The binder covered a mostly helical surface on the DNA protection during starvation protein from Alphaproteobacteria, where a patch of aliphatic side chains is bordered by polar and charged ones.

Target sequence: MTTKPSLRSTRNSLPSNTKTVSIQLLNARLADGIDLALTIKQAHWNIKGSSFYGVHTMLDTFRGELDNFNDTMAERVAALGGIALGTVPDVSKSKLPTYPTNVLKIPDHVHALIERYAAFTQSIRENIDAADEAGDMDTADIFTEISRGIEKQLWFLESLVYDEK

Starting design, a 73-residue minibinder: GVPELEKLLAIVKAAIKINDALLNEVMKEVEATEGDPDEQDKYLKLAAATIKTIMDLLEIADALEEEIERQSQ

A model of the two together, with the target as the first chain:
């Protein structure tokens, strides 16, 4: 059972309801982002195929970038007076599809990653609008930065399987 | 005139009260749907939209109050 954290005192001048909405948006996407980070390593460990070295190395680069994005979201939660939620019980609430454990070949792994990336990018884009509407433009800006980064990674993944048969 | 502006202001204040009650209920649903992330995201979006509505209504109320004061001087 997960207890929702109380809003802690801070000199940040955003209204309390705005802070609460932003904290909830950030923690929801942090769960997705940490899930995706684990999924990247799952693929990194288990891919096989002629493009092995390039895909293997690329996925480590992607993981590093995602770690930075996750850190940015978690630290914004804390700055708003919330508690960042990044342990296994909280991450299990991710809305990303469960990653298959019965695939081996690179194209199958890349297609599975594309599905998770697409779900994540959609949620992040929606949260840009929600944060803006709630009156937290800095949180909207954070989601915008992450959106651009994740969509670039998605472009790389889709390019790997373009025209492959 | 002032009586008409006061009627409009009363309507806006009632709308603020209704939307504040809506926001309270929506935030309960955000908490209650913690284990259902797709559903929780829908309530978070509604909460954000309700906050924006309240902020817009407050701006309208402020404008009406300023005009009432101007016409009452």
């Amino acid at each position: 059972m997960t207890t929702k954290p109380s809003l802690r005192s801070t000199r940040n001048s955003l209204p309390s309801n705005t802070k609460t909405v932003s904290i909830q948006l950030l923690n929801a996407r942090l769960a997705d982002g940490i899930d995706l980070a684990l999924t990247i390593k799952q693929a990194h460990w288990n891919i096989k195929g002629s493009s092995f070295y390039g895909v293997h190395t690329m996925l480590d680069t992607f993981r590093g970038e995602l770690d930075n994005f996750n850190d940015t979201m978690a630290e914004r939660v804390a700055a708003l007076g919330g508690i960042a939620l990044g342990t296994v019980p909280d991450v299990s609430k991710s809305k990303l599809p469960t990653y298959p454990t019965n695939v081996l070949k690179i194209p199958d792994h890349v297609h599975a990653l594309i599905e998770r990336y697409a779900a994540f990018t959609q949620s992040i884009r929606e949260n840009i609008d929600a944060a803006d509407e709630a009156g937290d433009m800095d949180t909207a800006d954070i989601f915008t930065e992450i959106s651009r980064g994740i969509e670039k990674q998605l472009w790389f993944l889709e390019s790997l399987v373009y025209d492959e048969k | 005139g002032v009586p008409e502006l006061e009627k409009l202001l009363a309507i806006v204040k009632a709308a603020i009260k209704i939307n504040d009650a809506l926001l309270n209920e929506v935030m309960k649903e955000v908490e209650a749907t913690e284990g259902d992330p797709d559903e929780q995201d829908k309530y978070l979006k509604l909460a954000a939209a309700t906050i924006k509505t309240i902020m817009d209504l407050l701006e309208i109320a402020d404008a009406l109050e300023e005009e009432i004061e101007r016409q009452s001087q």

In the starting design, the binder's second helix laid L44, A48 and I51 across target V21, L25, A130 and A134, while its first helix ran along target N17, T20 and Q24. At one end, binder E34, D38 and D41 formed salt bridges with a basic cluster made of target R29, K93 and K95.

All structures and effects on binding were obtained by computation rather than measurement. Each variant was built from, and compared with, the best design so far, termed the template. Residues below belong to the binder unless assigned to the target.

## Variant 1: M27H+E34L+D38N

M27 rested against target T20 and V21, while E34 and D38 formed salt bridges with target K93 and K95, respectively. The M27H+E34L+D38N variant was predicted to show weaker binding than the template. It could not be placed reliably on the target. Losing two acids beside target lysines, or a flexible nonpolar side chain beside a valine, may have contributed.

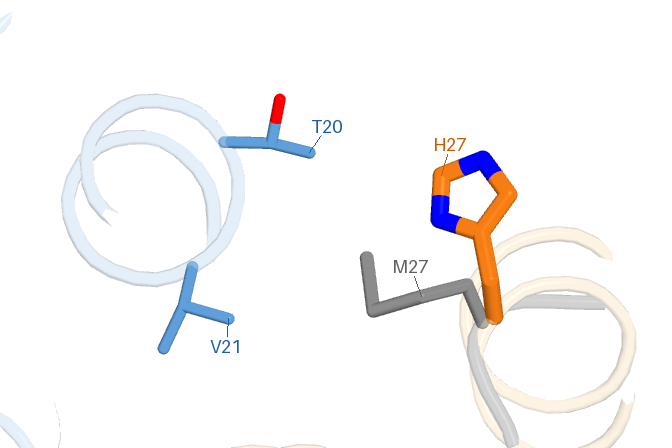
M27H overlaid on the template pose, with the old side chain in gray, the new one in orange and target T20 and V21 in blue. The close-ups each come from a single predicted structure, whose polar contacts are dashed; only those that persist from model to model count as bonds in the text.

## Variant 2: A48K

A48 sat against target A130 and A134. The sequence containing A48K was modelled as binding more loosely, with no dependable bound structure. Facing alanines allow helices to approach closely, which probably left little room for a long, charged lysine.

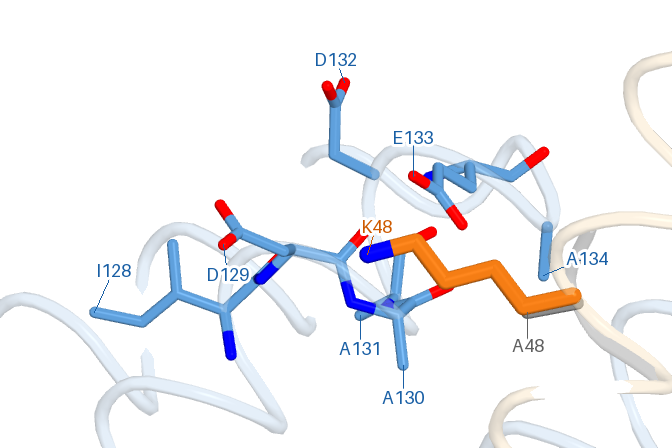
A48K on the template pose, beside target residues I128 to A134.

## Variant 3: V30H+E34Y+Q40E

V30 contacted target Q24, which Q40 only grazed, and E34 paired with target K93. Binding was computed for V30H+E34Y+Q40E, and the combination hurt it. The new contacts were uncertain. Tyrosine could not have preserved the salt bridge, but that loss was not separable from the two changes near target Q24.

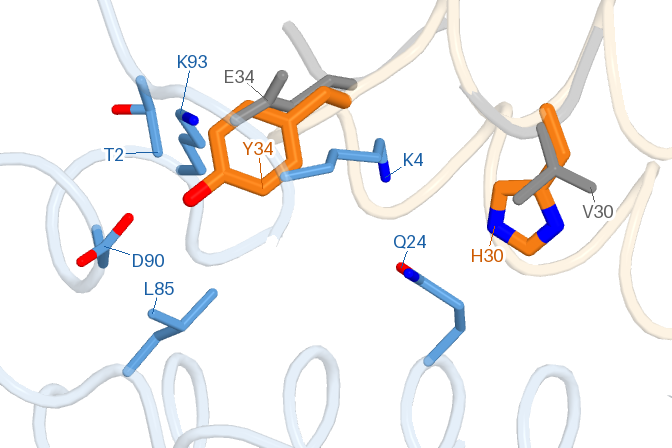
V30H+E34Y on the template pose, with target residues including Q24, D90 and K93.

## Variant 4: L23F+L44R+A48G

L23 lay against target N17, L44 against target Q24 and L25, and A48 against target A130 and A134. Under L23F+L44R+A48G, predicted affinity went down. No clear binding geometry emerged. Arginine may have brought charge too near the aliphatic patch, and glycine both removes a packing methyl group and tends to destabilize helices.

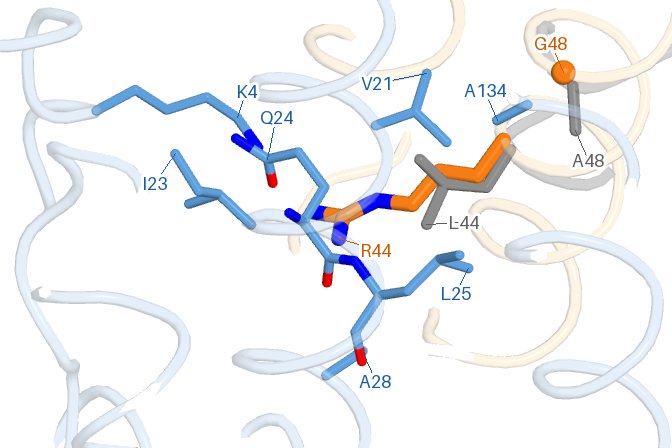
L44R+A48G on the template pose, near target V21, Q24, L25 and A134.

## Variant 5: A49L+I51R+K52R

I51 nestled among target N17, V21 and A134; K52 leaned on target E133, which A49 scarcely reached. The A49L+I51R+K52R variant was expected to show much weaker binding than the template. Its position on the target was unresolved. I51R was the most plausible cause, since burying an arginine is costly, although it was not tested alone.

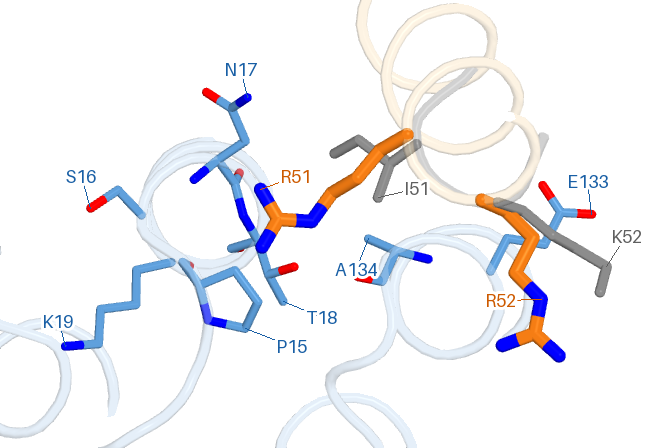
I51R+K52R on the template pose, near target N17, T18, E133 and A134.

## Variant 6: M27D+A48L

M27 covered target T20 and V21, and A48 faced target A130 and A134. The sequence containing M27D+A48L was predicted to bind less tightly, and yielded no trustworthy pose. Aspartate is a poor partner for valine, and leucine, like lysine before it, may have been too large for position 48.

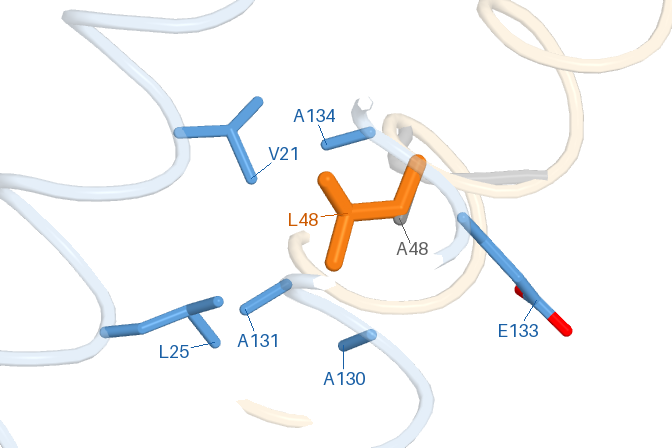
A48L on the template pose, among target V21, L25, A130 and A134.

## Variant 7: L23A+K52H

L23 and K52 contacted target N17 and E133, respectively. When binding was modelled for L23A+K52H, the pair impaired it. The variant's contacts could not be established. Alanine would offer less packing surface, and a mostly neutral histidine would be less attracted to glutamate than lysine was.

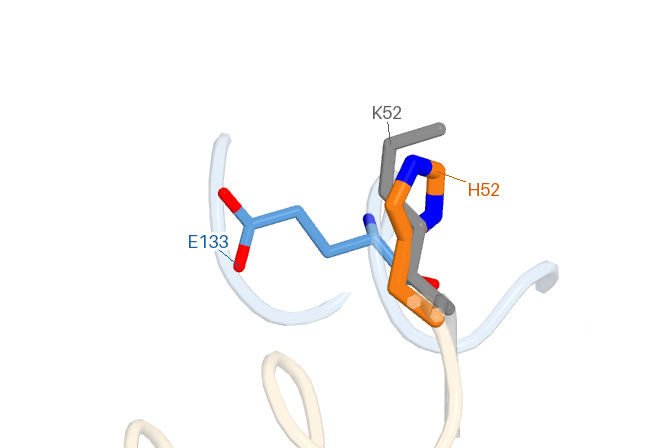
K52H on the template pose, opposite target E133.

## Variant 8: A47S+I51L

A47 made marginal contact with target V21, whereas I51 engaged target N17, V21 and A134. Under A47S+I51L, computed affinity fell sharply, and no reliable complex was obtained. For such modest mutations, this suggested that either the β-branched shape of isoleucine or a nonpolar residue at position 47 mattered.

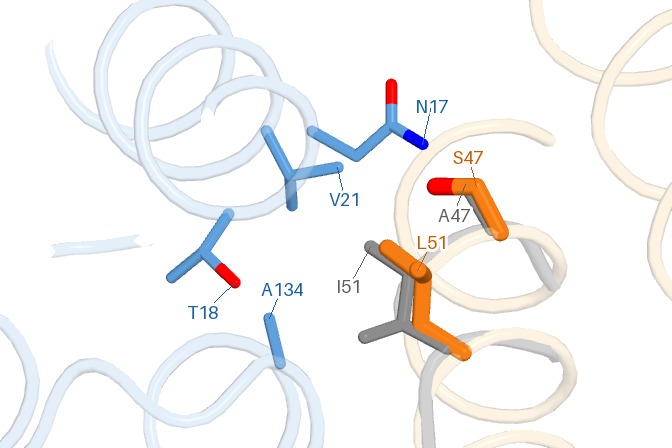
A47S+I51L on the template pose, with target N17, T18, V21 and A134.

## Variant 9: K13D

K13, in the first helix, had no persistent contact with the target. The K13D variant was predicted to show much stronger binding than the starting design and became the template.

The binder shifted, bringing D13 against target L7. I51 and I54 gained contacts with target L14, and L58 with target R11, while E31 left target K4. The target's N-terminal segment carries K4, R8 and R11, so replacing a positive charge with a negative one probably relieved repulsion and let both binder helices settle against it.

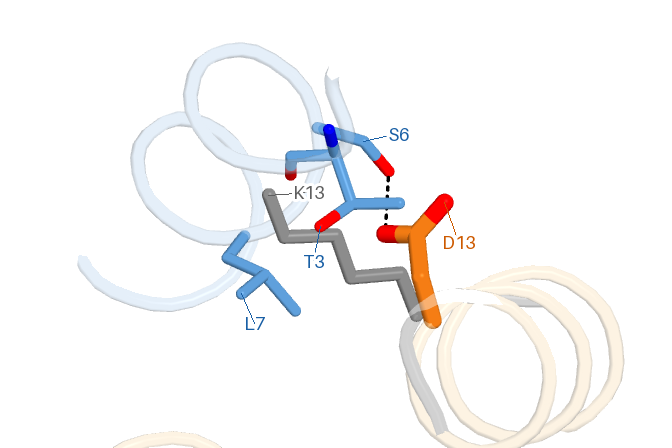
K13D near target T3, S6 and L7, with the previous binder overlaid on the new pose.

## Variant 10: V30H

V30, late in the first helix, rested on target Q24. The sequence containing V30H was modelled as binding far more loosely. The binder adopted a different pose, in which H30 merely brushed target T61. The larger, more polar ring presumably did not fit where valine had, which may also have affected variant 3.

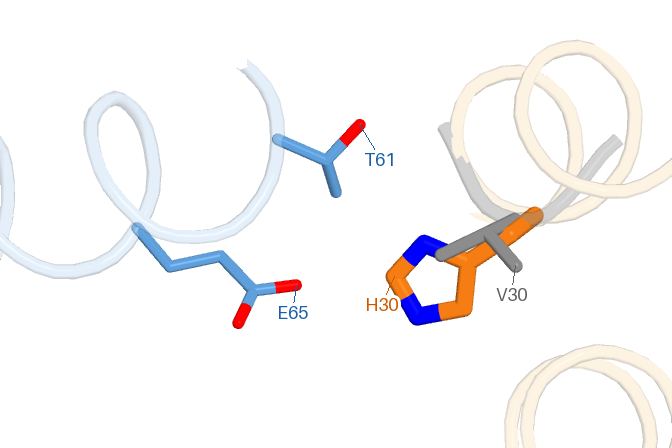
V30H near target T61 and E65, with the previous binder overlaid on the new pose.

## Variant 11: L58D

L58, in the second helix, lay against target R11. Binding was computed for L58D, which hurt it severely. D58 found no lasting partner, and the binder shifted. Although D41 gained packing against target K95, I51 and I54 lost target L14, and D62 lost its salt bridge to target R11. Position 58 apparently needed to offer the arginine a nonpolar surface, for which an opposite charge was no substitute.

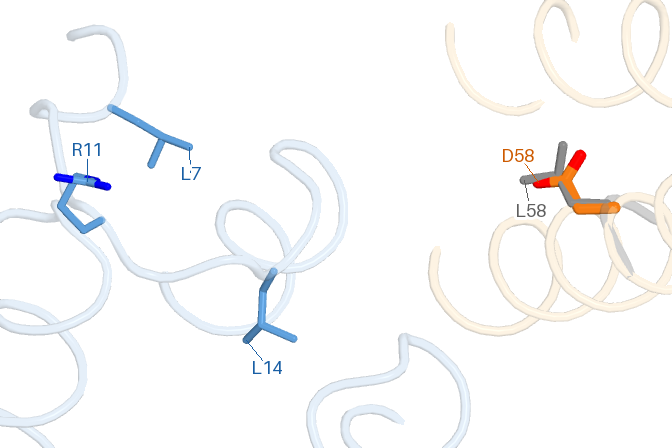
L58D with target L7, R11 and L14.

## Variant 12: D13E+K17E+A49K

D13 contacted target L7, while K17 and A49 only skimmed target S6 and E133, respectively. Under D13E+K17E+A49K, predicted affinity declined. K49 formed a salt bridge with target E133, but neither new glutamate held a contact, and I51 lost target L14. Because D13E preserved charge, side-chain length may have mattered there, though the mutation was not isolated.

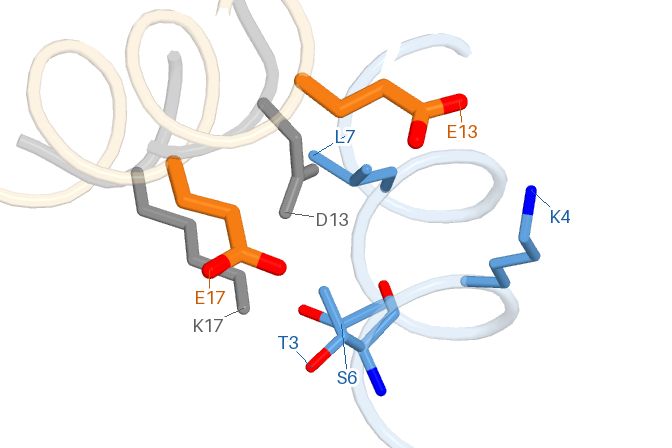
D13E+K17E with target T3, K4, S6 and L7.

## Variant 13: M27V+E65R

M27 spanned target T20 and V21, and E65 lightly touched target L7. The M27V+E65R variant was expected to bind much more weakly than the template, and its placement was uncertain. Valine has less reach than methionine and suits helices less well, while arginine would add positive charge near the target's basic N-terminal segment. Either could have been responsible.

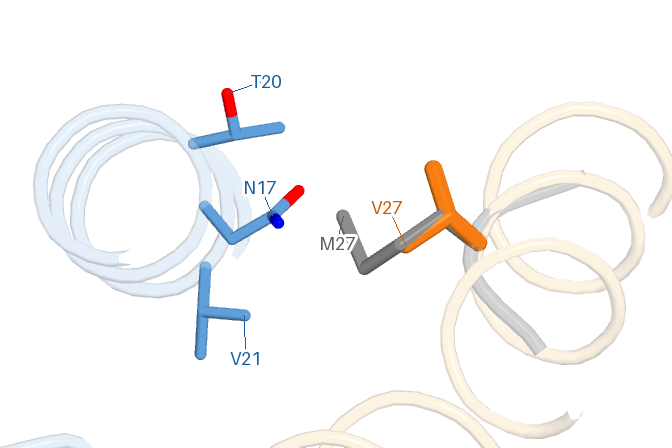
M27V on the template pose, with target N17, T20 and V21.

## Variant 14: D13E+L58D

D13 and L58 met target L7 and R11, respectively. The sequence containing D13E+L58D was predicted to bind far less tightly. Neither new residue kept a contact. In a shifted pose, K45 packed against target E126 and M55 against target G135, but I51 and I54 parted from target L14, and D62 from target R11. These losses repeated those of variant 11, so L58D was probably sufficient to cause them.

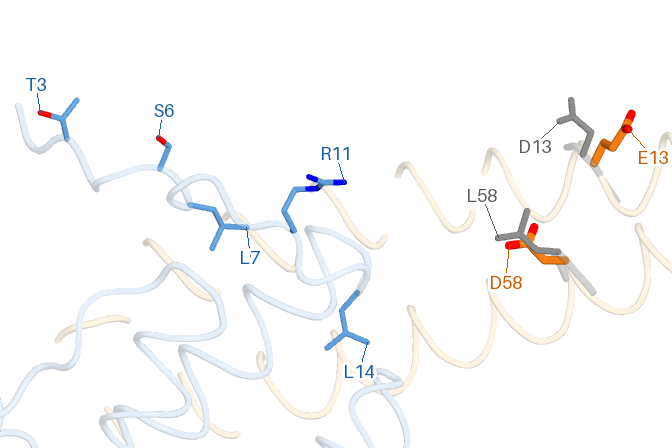
D13E+L58D near target L7, R11 and L14.

## Variant 15: A49K+L58F

A49 was barely within reach of target E133, and L58 rested on target R11. Binding was modelled for A49K+L58F, which helped it, and both mutations entered the template.

K49 formed a salt bridge with target E133, and F58 covered target T10 as well as R11. The aromatic ring plausibly enlarged the nonpolar contact that aspartate had abolished. The gain could not be divided between the mutations, and the same salt bridge had not been enough in variant 12.

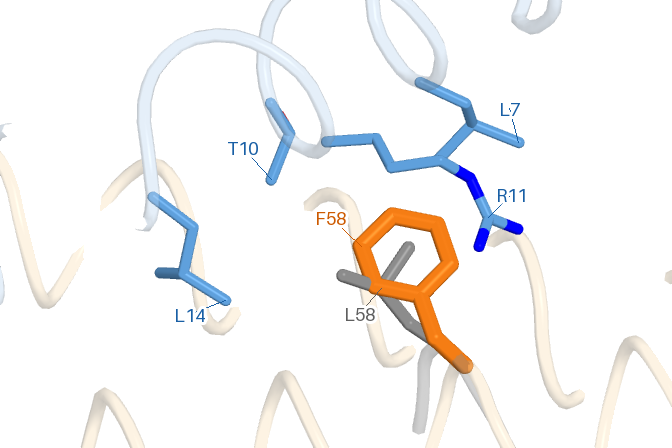
L58F with target L7, T10, R11 and L14.

## Variant 16: K17A+L44T+M55G

L44 now contacted target V21, Q24 and L25. K17 grazed target S6 and L7, and M55 skirted target L14, E133, A134 and G135. Under K17A+L44T+M55G, computed affinity dropped steeply.

T44 retained target Q24 and L25 but not V21, and A17 and G55 had no stable contacts. I16 lost target L7, D20 lost its hydrogen bond to target T10, and P37 moved from target K95 to K93. A new salt bridge from D13 to target R8 and a hydrogen bond from Q40 to target Q24 did not compensate. Glycine within the second helix may have loosened it.

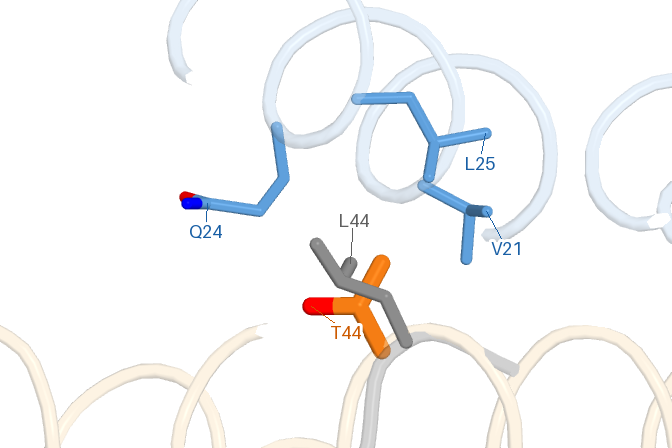
L44T with target V21, Q24 and L25.

## Variant 17: L44D+K49N

L44 lay on target V21, Q24 and L25, and K49 paired with target E133. The L44D+K49N variant was predicted to show far weaker binding than the template. No convincing pose was found. Aspartate would have placed a charge against aliphatic side chains, and asparagine could not have maintained the salt bridge.

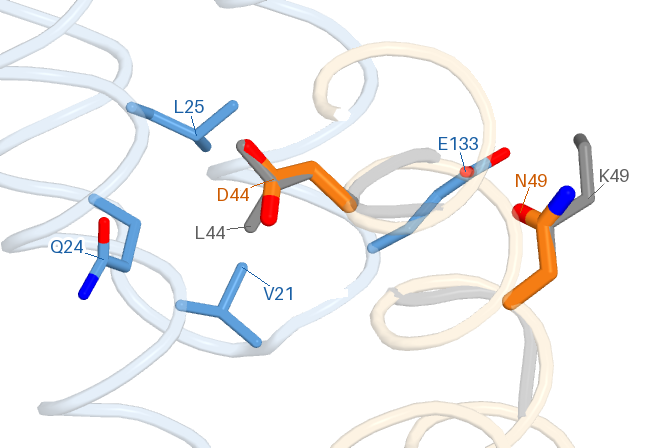
L44D+K49N on the template pose, with target V21, Q24, L25 and E133.

## Variant 18: K17E+L44T+K45I

K17 brushed target S6 and L7, L44 contacted target V21, Q24 and L25, and K45 formed a salt bridge with target E126. The sequence containing K17E+L44T+K45I was predicted to bind more tightly, and all three mutations were kept.

E17 formed a hydrogen bond with target S6, T44 held target Q24 and L25, and I45 made only glancing contact with target E126, N127 and A130. Elsewhere, V30 gained packing and Q40 a hydrogen bond at target Q24, and P37 reached target K93. The Q40 and P37 contacts had also accompanied L44T in variant 16, so the smaller threonine may have let this end approach more closely. However, both L44T and K17E had appeared in poorer variants, and the sparse contacts of I45 did not explain the gain.

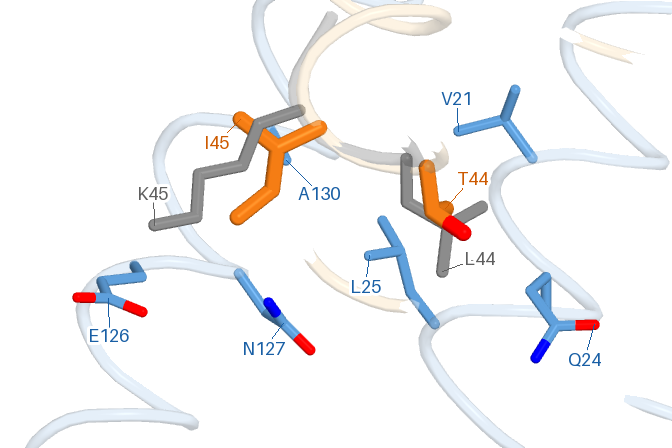
L44T+K45I with target V21, Q24, L25, E126, N127 and A130.

## The preferred design and the target's requirements

Variant 18 was the best overall. It carried K13D+K17E+L44T+K45I+A49K+L58F and was predicted to bind far better than the starting design, with a confidently modelled interface.

Final sequence: GVPELEKLLAIVDAAIEINDALLNEVMKEVEATEGDPDEQDKYTILAAKTIKTIMDLFEIADALEEEIERQSQ

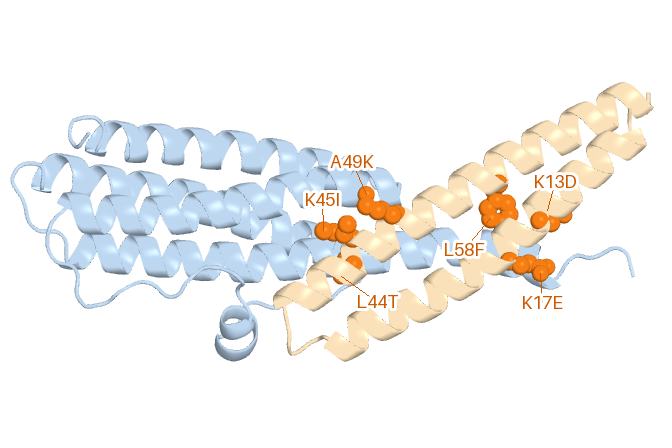
The whole final complex, with the target in pale blue, the binder in pale orange and side chains that differ from the start as orange spheres.

At the centre of the interface, the predictions favored closely fitting, uncharged side chains: a small alanine at 48 against target A130 and A134, isoleucine at 51 among target L14, N17, V21 and A134, and leucine or threonine at 44. Nonpolar L23, M27 and V30 lined the target helix from N17 to Q24. Of these positions, only 30 and 48 were mutated alone, so the other preferences were less certain.

Along the target's basic N-terminal segment, the predictions favored aspartate over lysine at 13, the clearest single improvement, and a large nonpolar residue at 58, supported by I54 against target L14 and D62 paired with target R11. Elsewhere around the rim they favored complementary charge, with acids at 34, 38 and 41 facing target R29, K93 and K95, and lysines at 49 and 52 beside target E133. They argued against histidine at 30, bulk at 48 and aspartate at 58 and, more tentatively, against charge at 27, 44 or 51 and glycine within the second helix.